# Reshaping a minibinder against a DUF4286 protein

A proline, whose side chain closes into a small nonpolar ring, sits among glutamates and glutamines on a helical stretch of a DUF4286 domain-containing protein from Legionellales. That protein was the target for an 88-residue minibinder.

Target sequence: MVIYEVNLTIDPEIFVQFQAWLKKHVAEIIQFPGFMQACILKQEKETKSAKEKLTVQYQLDNGDSLSRYLSELAPQMREDGIHLFQTKFSADRRIFEVQEIISK

Starting binder: NEYELSSEDYAWAKRVFDKIRAEAKKSPERARKVKEFLPSLYQRARKSKDFKEAFELAKEAAKKSEFFSGLSDDQLRKIAVLLLLITR

Predicted structure:
């Protein structure tokens, strides 16, 4: 099981529009084979003027599914975001291999 | 820096890729050709260290594939920048 994490830094002036778009964008991505679910997380700002920070964590069944997404669909999905919002947001992407899930 | 495009150039380059993806809808044969071309191109672009490698990749693709045929070197430079932007 793999977590694909996208850390977004977004200019405040587009944040409301970006959030609405992001929900639809994430819903589309998780239809790709091997995606199980996604969480959209908002980080609290330290100051009112600070940029907004969102994190999307996608859960996938395995690394092969993520590799297929990254080669087949991810470039197109990234084009869509850049097309709409240009340089008013940035993304930092990380991949985690889940070692253990500990439940109550 | 070298990983930026004007809005007009970005839109043009995106349209090149949109047209390629549209080819996949015309027939099963066209779909196979697009599936052979785009994922491979993206994987190699992800491995490119810089603009020079991405530009050489775009030029090679133009020689080996109909999908980039007829593009000038200047147009292939714009394709290379787009590839870097969307595969990082």
């Amino acid at each position: 099981m793999v977590i694909y994490e996208v850390n977004l830094t977004i200019d405040p002036e587009i944040f409301v529009q970006f959030q609405a778009w992001l929900k639809k964008h994430v819903a589309e991505i998780i239809q790709f084979p091997g995606f199980m679910q996604a969480c959209i997380l908002k980080q609290e700002k330290e100051t009112k003027s600070a940029k907004e920070k969102l994190t999307v964590q996608y859960q996938l069944d395995n690394g092969d599914s993520l590799s297929r997404y990254l080669s087949e669909l991810a470039p197109q999905m990234r084009e869509d975001g850049i097309h709409l919002f240009q340089t008013k947001f940035s993304a930092d992407r990380r991949i985690f291999e889940v070692q253990e899930i500990i439940s109550k | 820096n070298e990983y930026e495009l004007s809005s007009e150039d970005y839109a043009w380059a995106k349209r090149v890729f949109d047209k390629i993806r549209a080819e996949a809808k015309k027939s099963p044969e066209r779909a196979r050709k697009v599936k052979e071309f785009l994922p491979s191109l993206y994987q190699r672009a992800r491995k490119s260290k810089d603009f020079k490698e991405a530009f050489e990749l775009a030029k090679e693709a133009a020689k080996k594939s109909e999908f980039f045929s007829g593009l000038s070197d200047d147009q292939l430079r714009k394709i290379a920048v787009l590839l870097l932007l969307i595969t990082r």

All structures and binding effects here were computed, and none was tested experimentally. Each step made one or more swaps in the working design, meaning the best binder up to that point. The starting binder had no reliable placement on the target.

## Step 1: Y to W at position 42

With Y to W at position 42 in place, the binder was predicted to far outbind the starting design. It now settled on the target, with W42, in its second helix, against target E72, P75 and Q76. The broad indole probably covered the proline ring and neighboring side-chain carbons better than tyrosine could. The swap was kept.

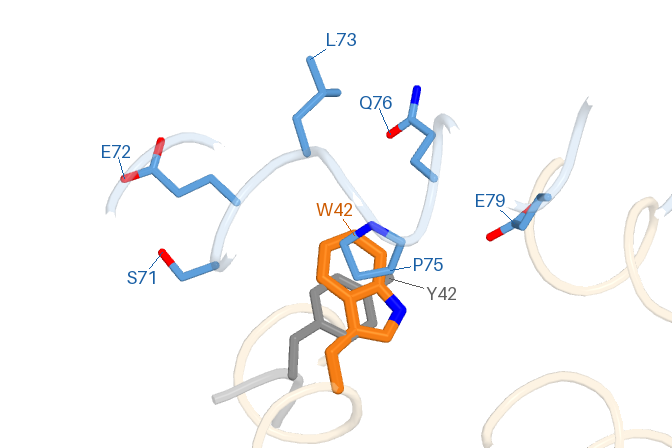
Y to W at position 42, with the old side chain gray, the new one orange, and target residues including E72, P75 and Q76 blue. These views use one predicted model apiece and draw its polar contacts as dashes; a bond that most other predictions lack is treated as absent in the text.

## Step 2: S to P at position 7

Taking on S to P at position 7 left predicted binding about the same. In the first helix, serine's hydrogen bond to target Q86 gave way to a glancing contact, suggesting that the bond was worth little. Serine stayed.

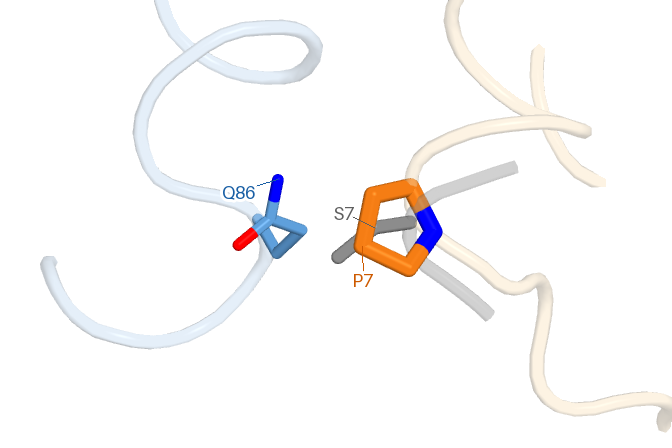
S to P at position 7, beside target Q86.

## Step 3: Y to L at position 10, R to H at 21, W to H at 42

The computed effect of these three swaps was strongly unfavorable, and no dependable complex emerged. Binder Y10 had rested on target I82 and Q86, binder R21 had formed a salt bridge with target E79, and binder W42 had covered the proline. The smaller replacements may have fallen short of those partners, though none could be blamed alone. All were dropped.

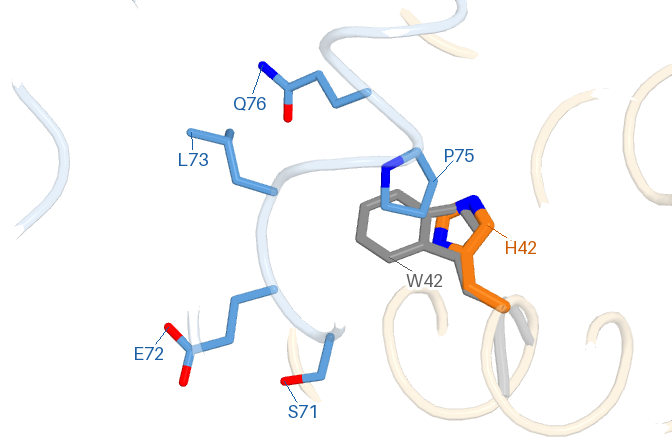
W to H at position 42, laid onto the earlier pose near target E72, P75 and Q76.

## Step 4: L to F at position 82

Once L to F at position 82 was made, predicted recognition of the target improved. This fourth-helix residue shifted its contact from target I82 to E79. Binder Y10 gained a hydrogen bond to the backbone of target E79 and contact with target H83, while binder K14 gained a salt bridge to the same glutamate. Some first-helix packing against target E79, D80 and Q86 was lost. The larger ring may have helped by resettling its neighbors, and it was kept.

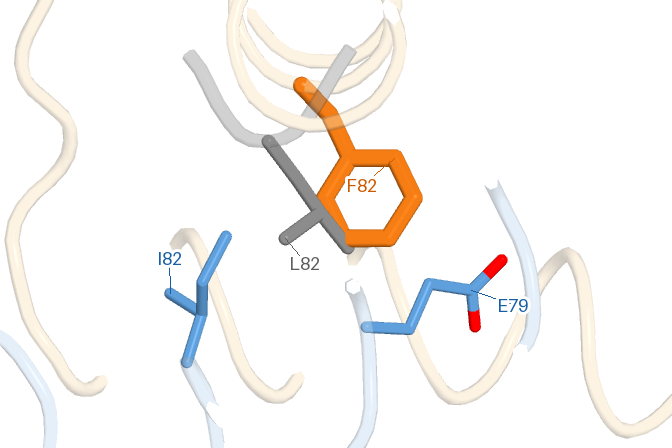
L to F at position 82, with target E79 and I82.

## Step 5: Y to F at position 10, I to K at 86, R to K at 88

Against the working design, this trio's computed outcome was sharply negative, and its placement became uncertain. Phenylalanine lacked the hydroxyl with which binder Y10 could bond to the target backbone. Lysine put a charge where binder I86 had lain against target P75 and E79, and binder R88 had made a backbone hydrogen bond with target R78. Any of the changes could have mattered, and none was kept.

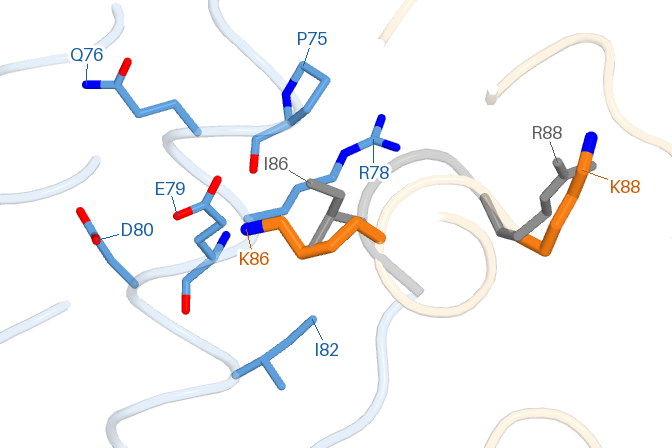
I to K at position 86 and R to K at 88, laid onto the earlier pose near target P75, R78 and E79.

## Step 6: A to L at position 11, R to F at 21

With both swaps in place, the binder was predicted to fall far behind the working design, and it no longer docked convincingly. Binder A11 had only grazed target H83, whereas binder R21 had met target Q76 and paired with E79. Losing that charge pair was a plausible cause, as was crowding by leucine. Both swaps were discarded.

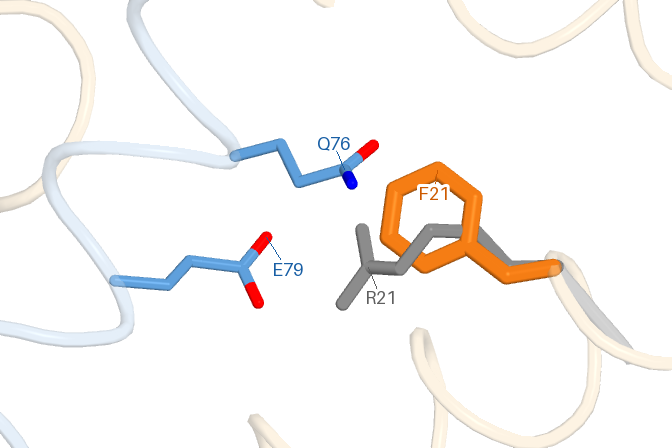
R to F at position 21, laid onto the earlier pose beside target Q76 and E79.

## Step 7: W to D at position 42

Taking on W to D at position 42 brought a large predicted loss of binding, with no trustworthy placement. Aspartate offered little surface to cover target P75 and would have set a negative charge near target E72. Tryptophan stayed.

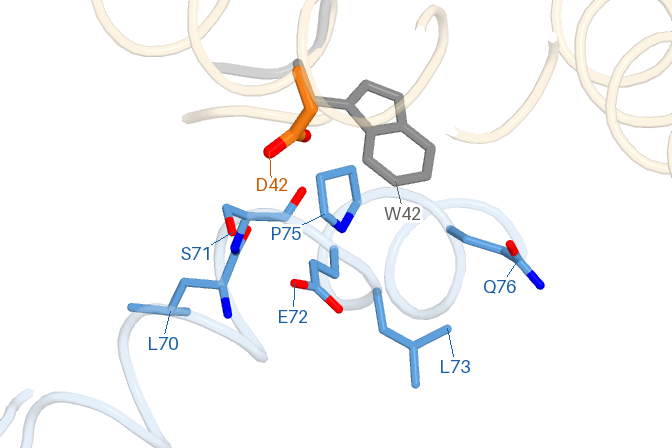
W to D at position 42, laid onto the earlier pose near target E72, P75 and Q76.

## Step 8: R to M at position 46, T to W at 87, R to I at 88

The modeled effect of this set was unfavorable, and the binder sat differently. Its M46 leaned on target L70, which arginine had only brushed. Binder position 87 left target P75 for A74 and R93, and position 88 traded its bond to target R78 for contacts including target L8, W21, H25 and F89. New nonpolar contacts did not add up to a better design, and the set was dropped.

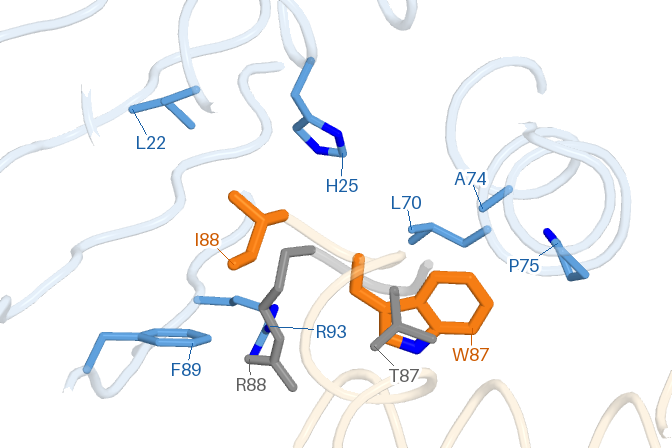
R to I at position 88 and T to W at 87, with the old binder laid onto the new pose near target H25, A74, F89 and R93.

## Step 9: W to L at position 42, R to V at 46, F to N at 82

When these swaps were made, predicted recognition deteriorated severely and no clear pose remained. The binder gave up its rings against target P75 and E79, along with a faint contact to target L70. Reduced packing surface was a likely reason, and the working design stood.

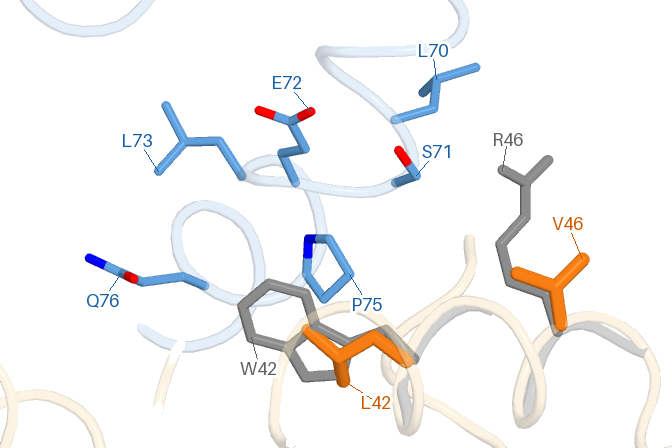
W to L at position 42 and R to V at 46, laid onto the earlier pose near target L70, E72 and P75.

## Step 10: R to K at position 21

Computed against the working design, R to K at position 21 was strongly negative for binding. The charge was preserved, yet the binder lost its defined placement. Arginine's longer reach and flat guanidinium group may have been needed to lie on target Q76 while pairing with target E79. Arginine was retained.

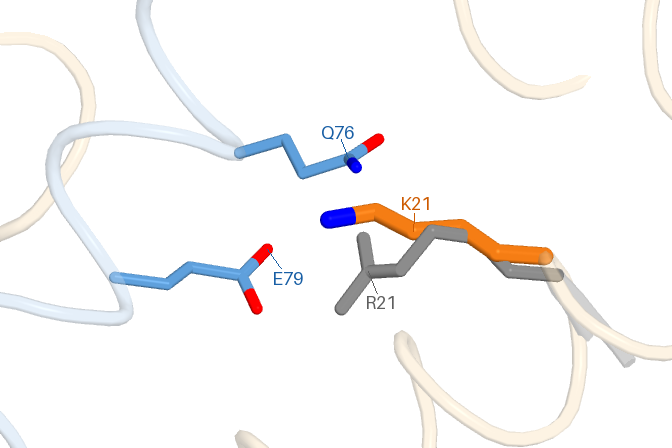
R to K at position 21, laid onto the earlier pose beside target Q76 and E79.

## Step 11: R to M at position 21, Q to S at 43, I to L at 86

With these three in place, the binder was expected to underperform badly, and it could not be placed reliably. Methionine could not preserve the salt bridge to target E79, which may have been enough. The swaps also altered a light touch on target S71 at position 43 and the shape facing target P75 at position 86. None was carried forward.

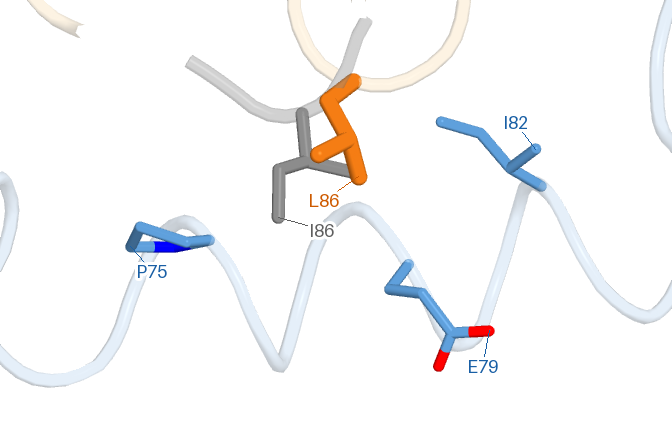
I to L at position 86, with target P75, E79 and I82.

## Step 12: F to R at position 17, R to D at 21, I to M at 86

Adopting this group produced a steep predicted loss of binding and no settled complex. Binder F17 had skimmed target E79, binder R21 had paired with it, and binder I86 had pressed against it. Aspartate probably repelled that glutamate, although its effect was not isolated. The group was discarded.

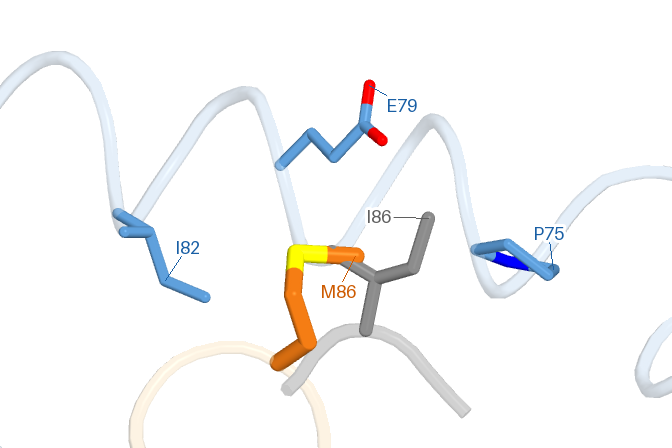
I to M at position 86, with target P75, E79 and I82.

## Step 13: S to P at position 7, K to R at 19, I to V at 86

The computed effect of this combination was favorable. Binder P7 rested on target Q86, while position 19 still had no steady partner. Binder V86 stayed against target P75 and E79 and gained a backbone hydrogen bond with target R78, as binder R88 lost its own. Binder P39 reached target E72, and binder K14 lost its salt bridge to target E79. These trades singled out no cause, and all three swaps were kept.

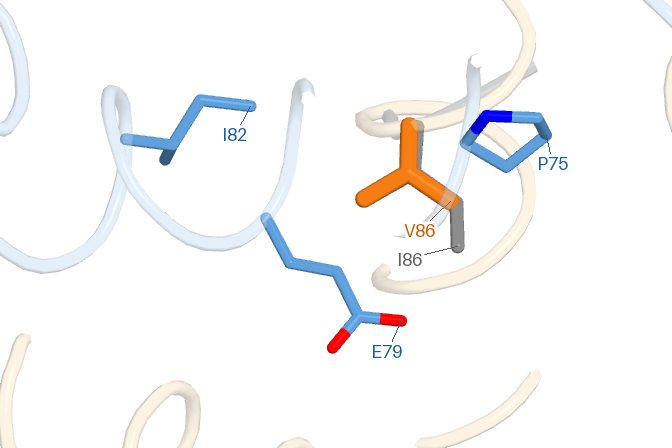
I to V at position 86, with target P75, E79 and I82.

## Step 14: K to S at position 14, W to L at 42

Once this pair was introduced, modeled recognition deteriorated greatly, leaving the pose uncertain. Binder K14 had touched target E79 and H83 and formed a salt bridge with target D80. Serine could not replace that charge, and leucine presumably covered target P75 less well than tryptophan. Neither was kept.

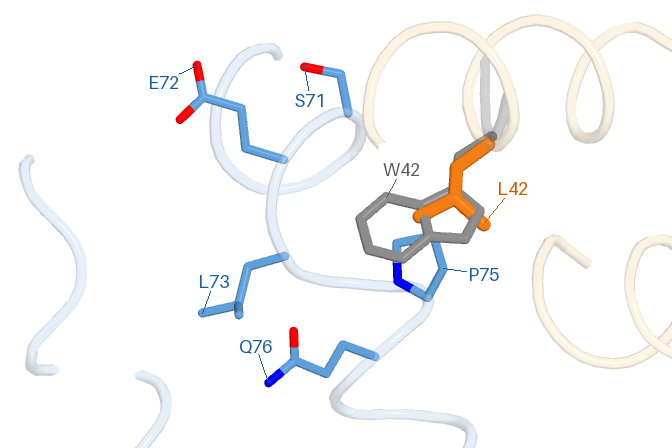
W to L at position 42, laid onto the earlier pose near target E72, P75 and Q76.

## Step 15: W to Y at position 42

Compared with the working design, W to Y at position 42 was computed to be far worse. Tyrosine still met target P75 and added a hydrogen bond to target E79, but lost target E72 and Q76. Binder V86 also slipped off the proline. The indole's breadth seemed to matter more than the new bond, and tryptophan stayed.

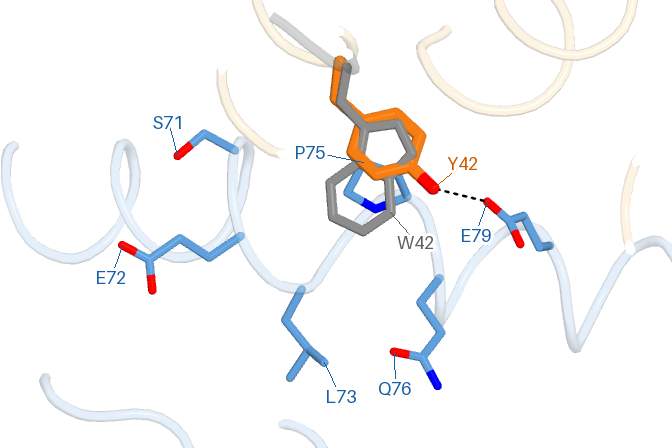
W to Y at position 42, with target E72, P75, Q76 and E79.

## Step 16: P to S at position 39, R to Y at 46

With these second-helix swaps in place, the binder was predicted to outbind the working design. Binder Y46 preserved the hydrogen bond that arginine had by then formed to the backbone of target L70, and added packing against target L70 and P75. Binder S39 touched target E72 more lightly than proline had, and binder K35 gained a salt bridge to that glutamate. Either swap could have helped, and both were kept.

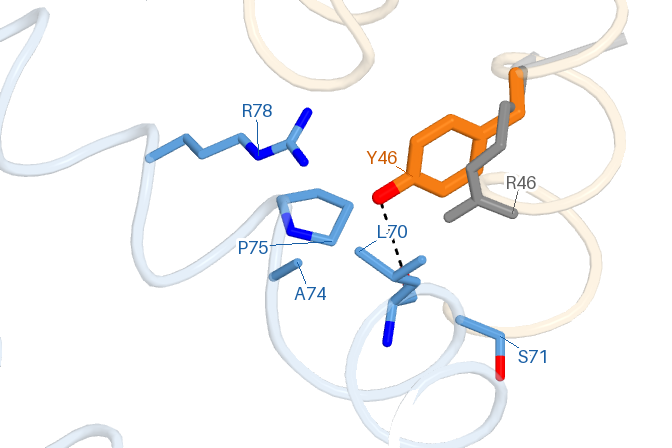
R to Y at position 46, with target L70, A74 and P75.

## Step 17: Y to I at position 46

Taking on Y to I at position 46 caused a large predicted loss of binding. Isoleucine only grazed target L70, losing both the hydrogen bond and the contact with target P75. Nonpolar character alone apparently could not replace tyrosine's reach and hydroxyl, and the swap was dropped.

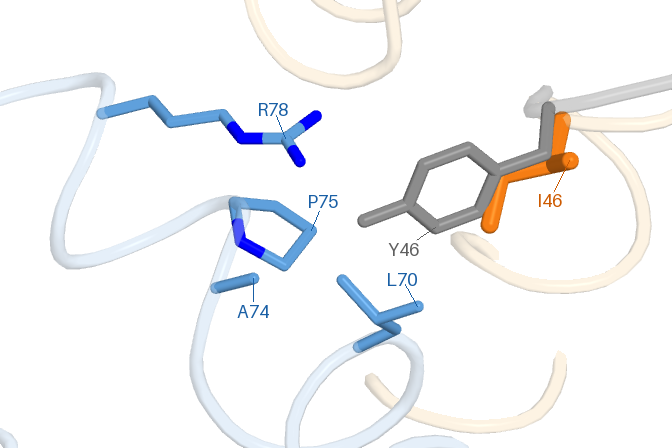
Y to I at position 46, with target L70, A74 and P75.

## What this target wants from a binder

The best design came from step 16 and was predicted to bind far better than the start, with a confidently modeled interface. It carried P7, R19, S39, W42, Y46, F82 and V86.

Final binder: NEYELSPEDYAWAKRVFDRIRAEAKKSPERARKVKEFLSSLWQRAYKSKDFKEAFELAKEAAKKSEFFSGLSDDQLRKIAVFLLLVTR

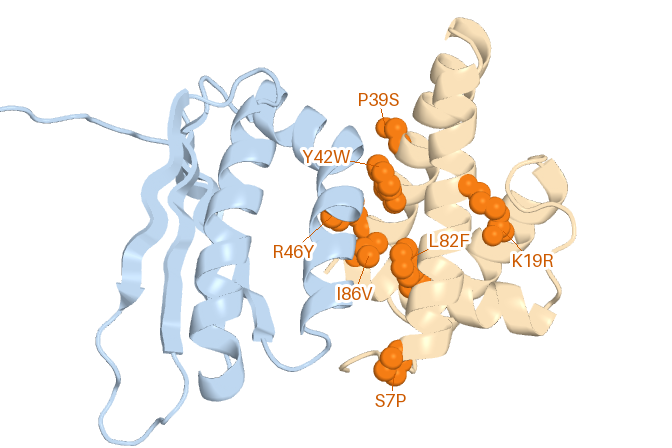
The final complex, with the target pale blue, the binder pale orange, and side chains that differ from the start as orange spheres.

The predictions favored surrounding target P75 with a broad tryptophan at binder position 42, a tyrosine at 46 that also bonded to the backbone of target L70, and a compact branched residue such as valine at 86. Around target E79, they favored arginine at binder position 21 for a salt bridge, phenylalanine at 82 for packing, and tyrosine at 10 for a bond to the backbone. Binder K14 and K35 supplied positive partners for target D80 and E72.

Single swaps gave the firmest evidence, at positions 21, 42, 46 and 82. The predictions argued against smaller or acidic residues at 42, a short aliphatic one at 46, and even lysine in place of arginine at 21. Less certainly, because other swaps came with them, they disfavored a charge at 86 or the loss of one at 14.